Researcher: The target is a NUDIX hydrolase from Alphaproteobacteria: MRRCGEAPLKGVAYRDRPGAYGVLLLDGDVLLAAQNGALLLPGGGIDPGESPVRALHREVREETGWRIGAPARLAVFARYCWLPEYHYHARKVQHIYVARPIRPLGPPSEPDHVAVWMRAARAVDLLAVEGEARALEAALRRPRLSRP

The starting nanobody is: EVQLVESGGGLVQPGGSLRLSCAASGFSFSFVQVIHWVRRAPGKGEELVARILVDVSVTYYADSVKGRFTISADISKNTAYLQMNSLRVEDTAVYYCARTPFGRAGSFDISSFDHWGQGTLVTVSS

This is the structural model for those sequences.
Amino acid sequence: MRRCGEAPLKGVAYRDRPGAYGVLLLDGDVLLAAQNGALLLPGGGIDPGESPVRALHREVREETGWRIGAPARLAVFARYCWLPEYHYHARKVQHIYVARPIRPLGPPSEPDHVAVWMRAARAVDLLAVEGEARALEAALRRPRLSRP
Amino acid sequence: EVQLVESGGGLVQPGGSLRLSCAASGFSFSFVQVIHWVRRAPGKGEELVARILVDVSVTYYADSVKGRFTISADISKNTAYLQMNSLRVEDTAVYYCARTPFGRAGSFDISSFDHWGQGTLVTVSS
């Protein structure tokens, strides 16, 4: 599995944290989430007993308020980070999907998230997570997945 | 030939206000750019105070300044600003503006910033 970002700290125990995230493309634009000044692919952790696809739909709804179409698998990568709100070191396993935003269903329900629309090509340079930027870039090179 | 020039520092009493400016040359804010304000207090390391993703006006503030400081940018003047209100003695520092390189614009890692101004001194004292 490809690692993005910093190497794990020597002597530190990391907990695996699988999550599902979306490259949400519509007509040359991408739907992102902004959290604490960082632009991110919408997504989050997969709950116990939850499929990755169900997690993706749930997280996109929570963070952006949007309904999405059937997602397609695109990429997976790992990154090592400290999770201050949970007080542990995580090996985040990010499963990346491509999906089309269908329609807004309401405002985001997550208090620290704001939905952001922008040109997808511009977003490659602005995403805070390297692996997410690479996944968006890869999606833009695939004609069926990047259609306007 | 990228340059960032800070101005607006000075001596101010606690509770006062200052507005710092960061004038950019050699690149344009009309393209995707991220501008940061970083401060270094005496005897302390660098602290990321605020940042703005100019294109989408997405902002970040350190907890120590949230609610008191406001970052903004004026694309037509190619200038970023830091409005500092309700200043405290602990805000005393040299303030720098800095830019992230292309391809790394989403990074919060201060060590990745490729161009820095010379800094402007802010002293908050009775």

Where do they meet?

Modeller: The nanobody's CDR2 covers target Ala34, Gly37, Leu39, Val116 and Met118, mostly in strands, while CDR1 and CDR3 meet target Leu126 on a helix. Numbering is sequential along each chain, not an antibody scheme. Every structure and effect on binding here is a prediction model's judgement, not a measurement.

Researcher: The first trial is V58L+R104S. In CDR2, Val58 rests on target Ala34 and Gly37; in CDR3, Arg104 grazes target Asp125. What happens?

Modeller: The modelled interaction gets weaker, and the nanobody has no reliable placement. Leucine may fit poorly against those small target residues, but either replacement could be responsible.

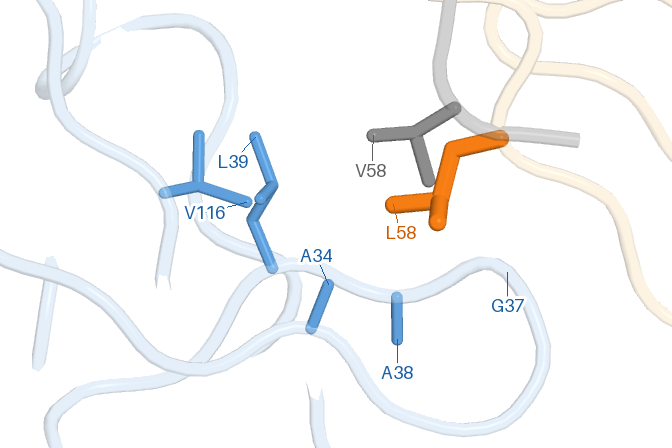
V58L beside target Ala34, Gly37 and Leu39, with the old side chain gray, the new one orange and target residues blue. The close-ups each come from a single predicted structure, whose polar contacts are dashed; only those that persist from model to model count as bonds in the text.

Researcher: What about V56W+G106M? Binder Val56 lies against target Val116 and Met118, and CDR3's Gly106 skims target Leu126, Leu127 and Ala128.

Modeller: The calculation disfavors the pair and leaves the pose uncertain. Tryptophan might crowd the strand surface, though its effect cannot be separated from methionine's.

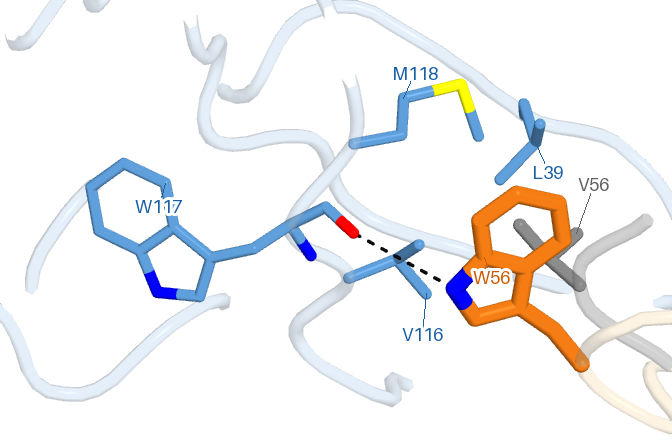
V56W with target Leu39, Val116, Trp117 and Met118.

Researcher: And A105K, where the CDR3 alanine sits against target Leu126?

Modeller: It is predicted to be damaging. No dependable contacts emerge, but a long, charged side chain plausibly suits that hydrophobic contact less than a methyl group does.

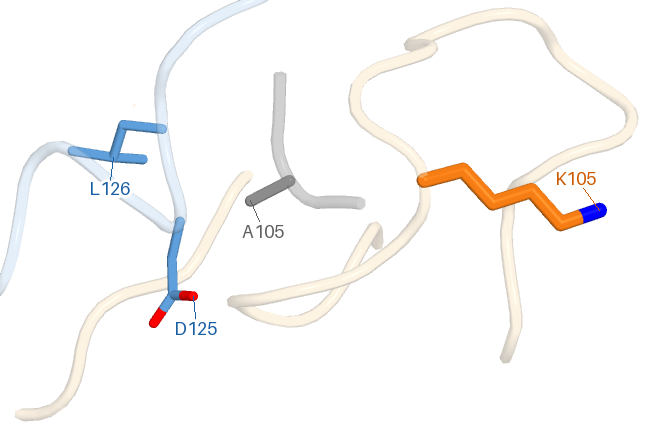
A105K laid onto the earlier pose, near target Asp125 and Leu126.

Researcher: How does R104T fare, given that arginine's light contact with target Asp125?

Modeller: The modelled interface deteriorates, with no clear pose. Arginine's reach or positive charge near the aspartate may matter more than the contact suggests, which would also fit the serine variant.

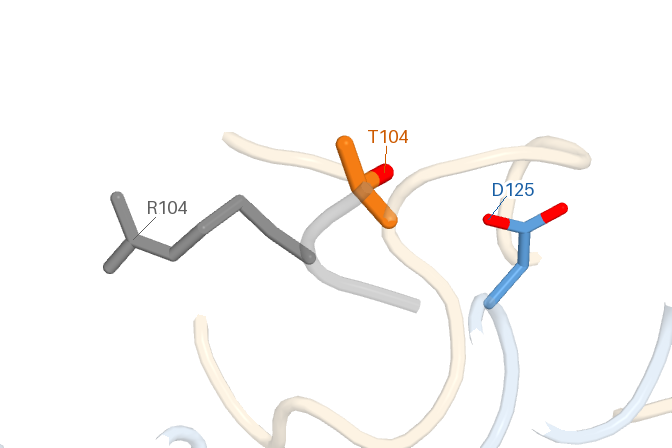
R104T beside target Asp125.

Researcher: R51F+V56Y changes CDR2, where Arg51 hydrogen-bonds to the backbone of target Gly37 and Val56 covers target Val116 and Met118. What follows?

Modeller: Together they are predicted to destabilize the complex, whose geometry becomes uncertain. Phenylalanine's side chain cannot make that hydrogen bond, and tyrosine may be too bulky; either could explain the result.

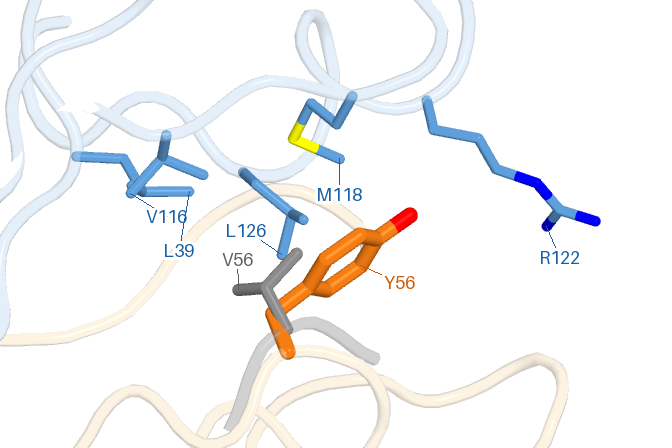
V56Y laid onto the earlier pose, with target Leu39, Val116 and Met118.

Researcher: And V34W+R51N? CDR1's Val34 brushes target Leu126, while binder Arg51 has its bond to target Gly37.

Modeller: This is disfavored by the calculation, so the start remains the running best. Without a trustworthy pose, it is only an inference that asparagine falls short of the target loop or tryptophan crowds its neighbours.

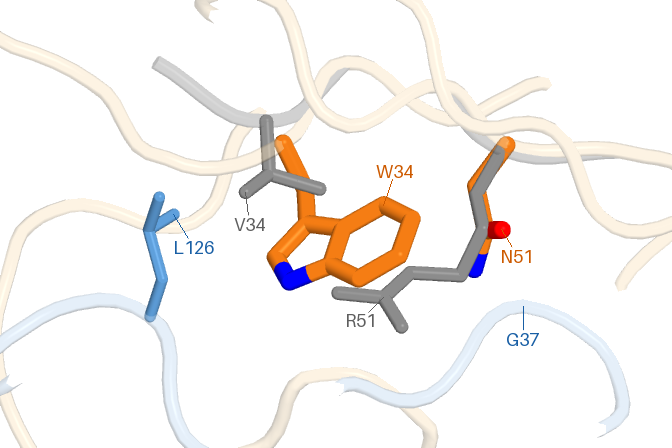
V34W+R51N laid onto the earlier pose, near target Gly37 and Leu126.

Researcher: What does F31D do? That CDR1 phenylalanine only grazes target Arg122.

Modeller: The modelled interaction gets stronger, and F31D is carried forward. The aspartate also makes only marginal contact with target Arg122, so longer-range charge attraction is a likelier reason than a salt bridge.

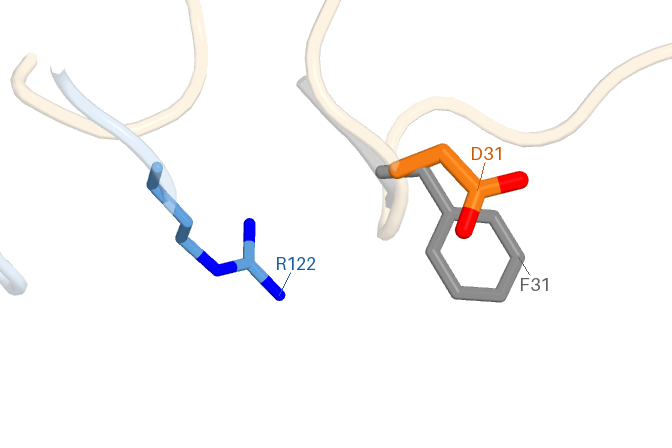
F31D beside target Arg122.

Researcher: In this running best, binder Ala105 rests on target Leu126 and shares a backbone hydrogen bond with target Asp125. What about A105P?

Modeller: The modelled interface deteriorates sharply, and no convincing pose remains. Proline lacks an amide hydrogen and restricts the backbone, so it probably disrupts the loop's pairing with the target.

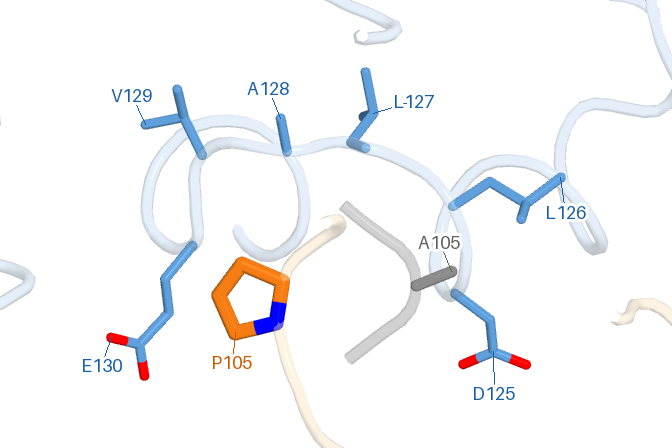
A105P laid onto the earlier pose, alongside target Asp125 through Glu130.

Researcher: T59Y+A105W replaces that same alanine, along with CDR2's Thr59, which lightly touches target Gly37. How does it compare?

Modeller: It is predicted to be severely damaging. Binder Tyr59 skims target Asn36 and Gly37, while binder Trp105 lies against target Glu130, Ala133 and Arg134. Meanwhile, binder Leu53 loses its packing against target Leu126, as does binder Val56 against target Val116. Accommodating the rings may pull CDR2 out of position.

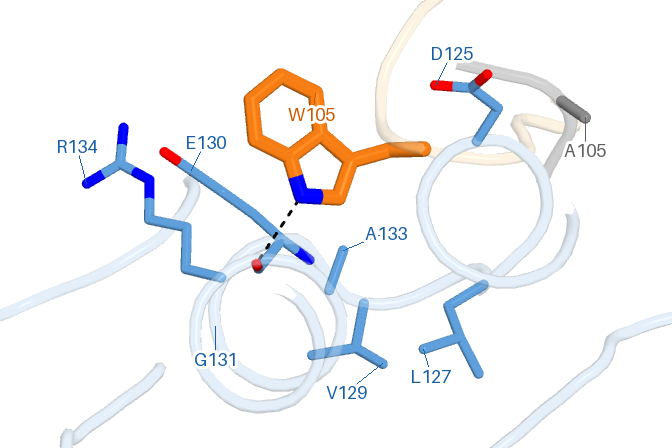
A105W with target Glu130, Ala133 and Arg134, the old binder laid onto the new pose.

Researcher: And V34F+G106L? Both original binder residues brush target Leu126, and the glycine also grazes target Ala128.

Modeller: The calculation strongly disfavors it and cannot place the nanobody reliably. Added hydrophobic bulk may disturb either loop, but this trial isolates neither replacement.

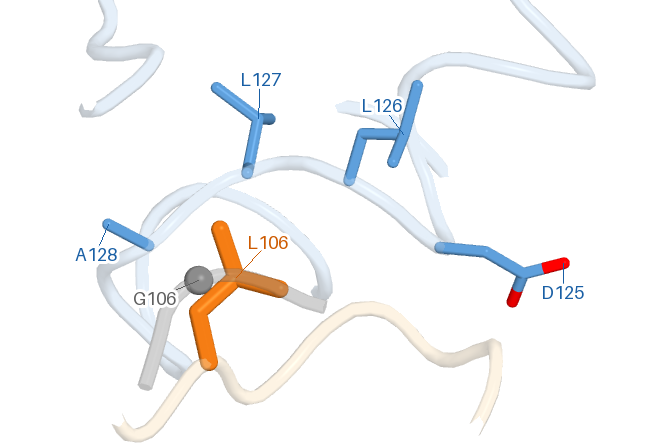
G106L laid onto the earlier pose, alongside target Asp125 through Ala128.

Researcher: What about G106I alone, at that glycine beside target Leu126 and Ala128?

Modeller: The modelled interaction gets much weaker, with the pose unresolved. Methionine, leucine and isoleucine here all appear in disfavored variants, suggesting that hydrophobic side chains encourage an unsuitable loop arrangement, although only isoleucine is tried alone.

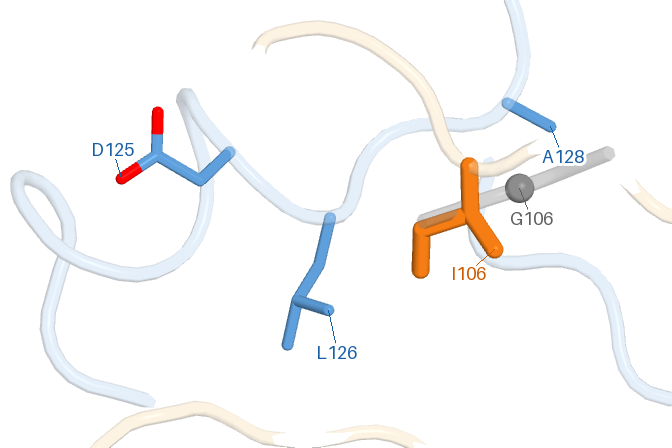
G106I with target Asp125, Leu126 and Ala128.

Researcher: How does R51N+L53F fare? In the running best, binder Arg51 just reaches target Gly37, and binder Leu53 nestles against target Leu39 and Leu126.

Modeller: The pair is predicted to destabilize the complex greatly, leaving no credible contacts to examine. Phenylalanine may fit the leucines poorly, but every variant lacking binder Arg51 fares worse, so the cause is ambiguous.

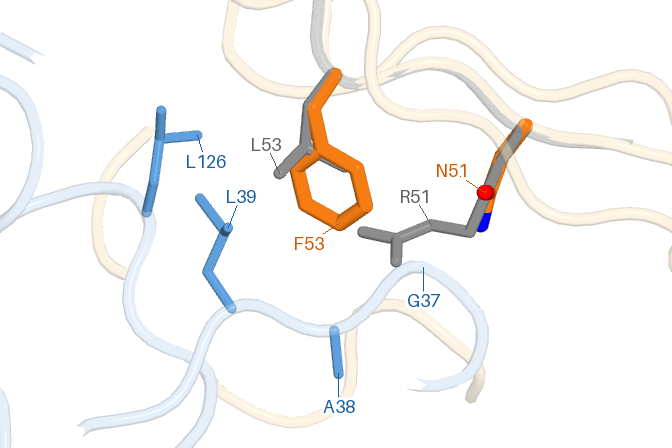
R51N+L53F laid onto the earlier pose, with target Gly37, Leu39 and Leu126.

Researcher: And L53I+D55E? That changes the same leucine, plus CDR2's Asp55, which lies against target Arg122 and forms a salt bridge with it.

Modeller: The modelled interface improves greatly, and both replacements join the running best. Binder Ile53 still meets target Leu39 and Leu126, and binder Glu55 keeps the packing and salt bridge. These unchanged partners do not explain the gain. Different branching or a longer acidic side chain may refine the fit, but neither can be credited alone.

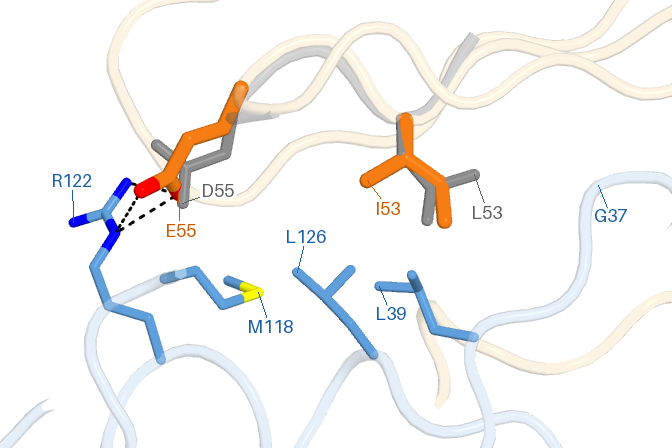
L53I+D55E with target Leu39, Arg122 and Leu126.

Researcher: What happens with E55Y+V58Y? Binder Glu55 pairs with target Arg122, and binder Val58 sits on target Ala34 and Gly37.

Modeller: It is heavily disfavored by the calculation, and no settled pose emerges. Losing the charge at binder position 55 rules out the salt bridge, while a ring at 58 may crowd the target; both could contribute.

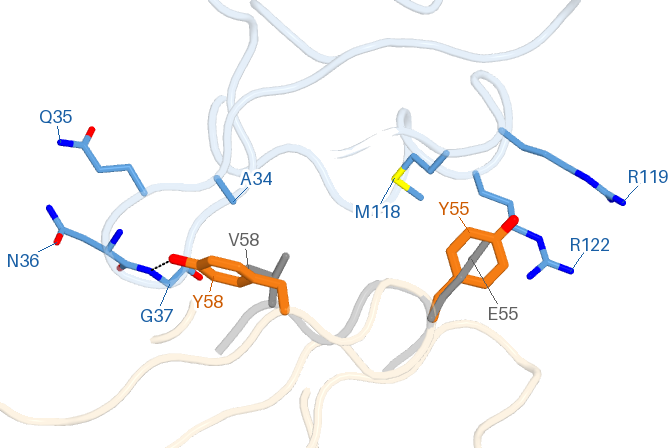
E55Y+V58Y with target Ala34, Gly37 and Arg122.

Researcher: And G106E? Binder Gly106 now shares a backbone hydrogen bond with target Asp125.

Modeller: It is predicted to be advantageous and is kept. The glutamate has no persistent target contact, but CDR3's bonding shifts. Binder Ala105 loses its backbone bond to target Asp125, binder Gly103 gains one, and binder Arg104 gains hydrogen bonds to the backbone of target Val124 and Asp125. Unlike the hydrophobic replacements, tried in earlier backgrounds, glutamate may face solvent and help the loop settle differently.

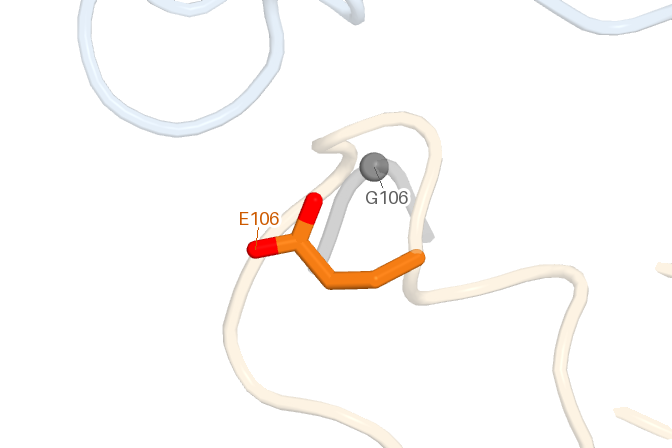
G106E, with the old binder laid onto the new pose.

Researcher: Which design ranks best overall?

Modeller: The one carrying F31D+L53I+D55E+G106E, whose interface is confidently modelled and strongly favored over the start: EVQLVESGGGLVQPGGSLRLSCAASGFSFSDVQVIHWVRRAPGKGEELVARIIVEVSVTYYADSVKGRFTISADISKNTAYLQMNSLRVEDTAVYYCARTPFGRAESFDISSFDHWGQGTLVTVSS

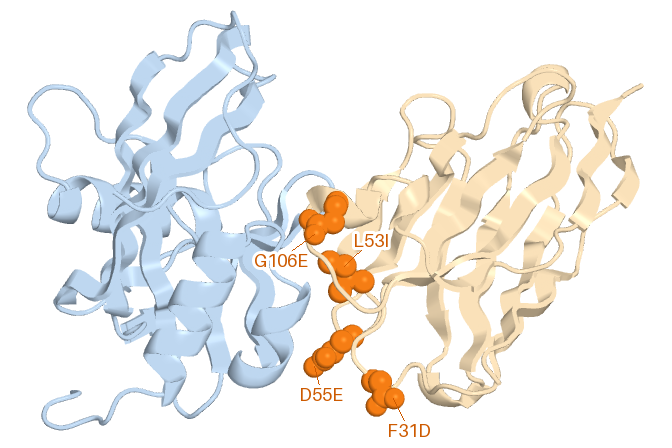
The whole final complex, with the target pale blue, the binder pale orange and side chains differing from the start as orange spheres.

Researcher: What does this target want from a binder?

Modeller: The predictions favor compact hydrophobic side chains in CDR2: Ile53 against target Leu39 and Leu126, Val56 against target Val116 and Met118, and Val58 against target Ala34 and Gly37. They also favor keeping binder Arg51 for its bond to that glycine's backbone, and acidic residues at binder positions 31 and 55 near target Arg122. Binder Val32 and Phe108 add packing but are never varied.

CDR3 mainly grips the target's backbone from Val124 to Ala128. There the predictions favor binder Arg104, a small Ala105 and glutamate at 106. They argue against lysine, proline or tryptophan at 105, hydrophobic side chains at 106, and aromatic replacements across CDR2, although the aromatics are only ever judged alongside another replacement.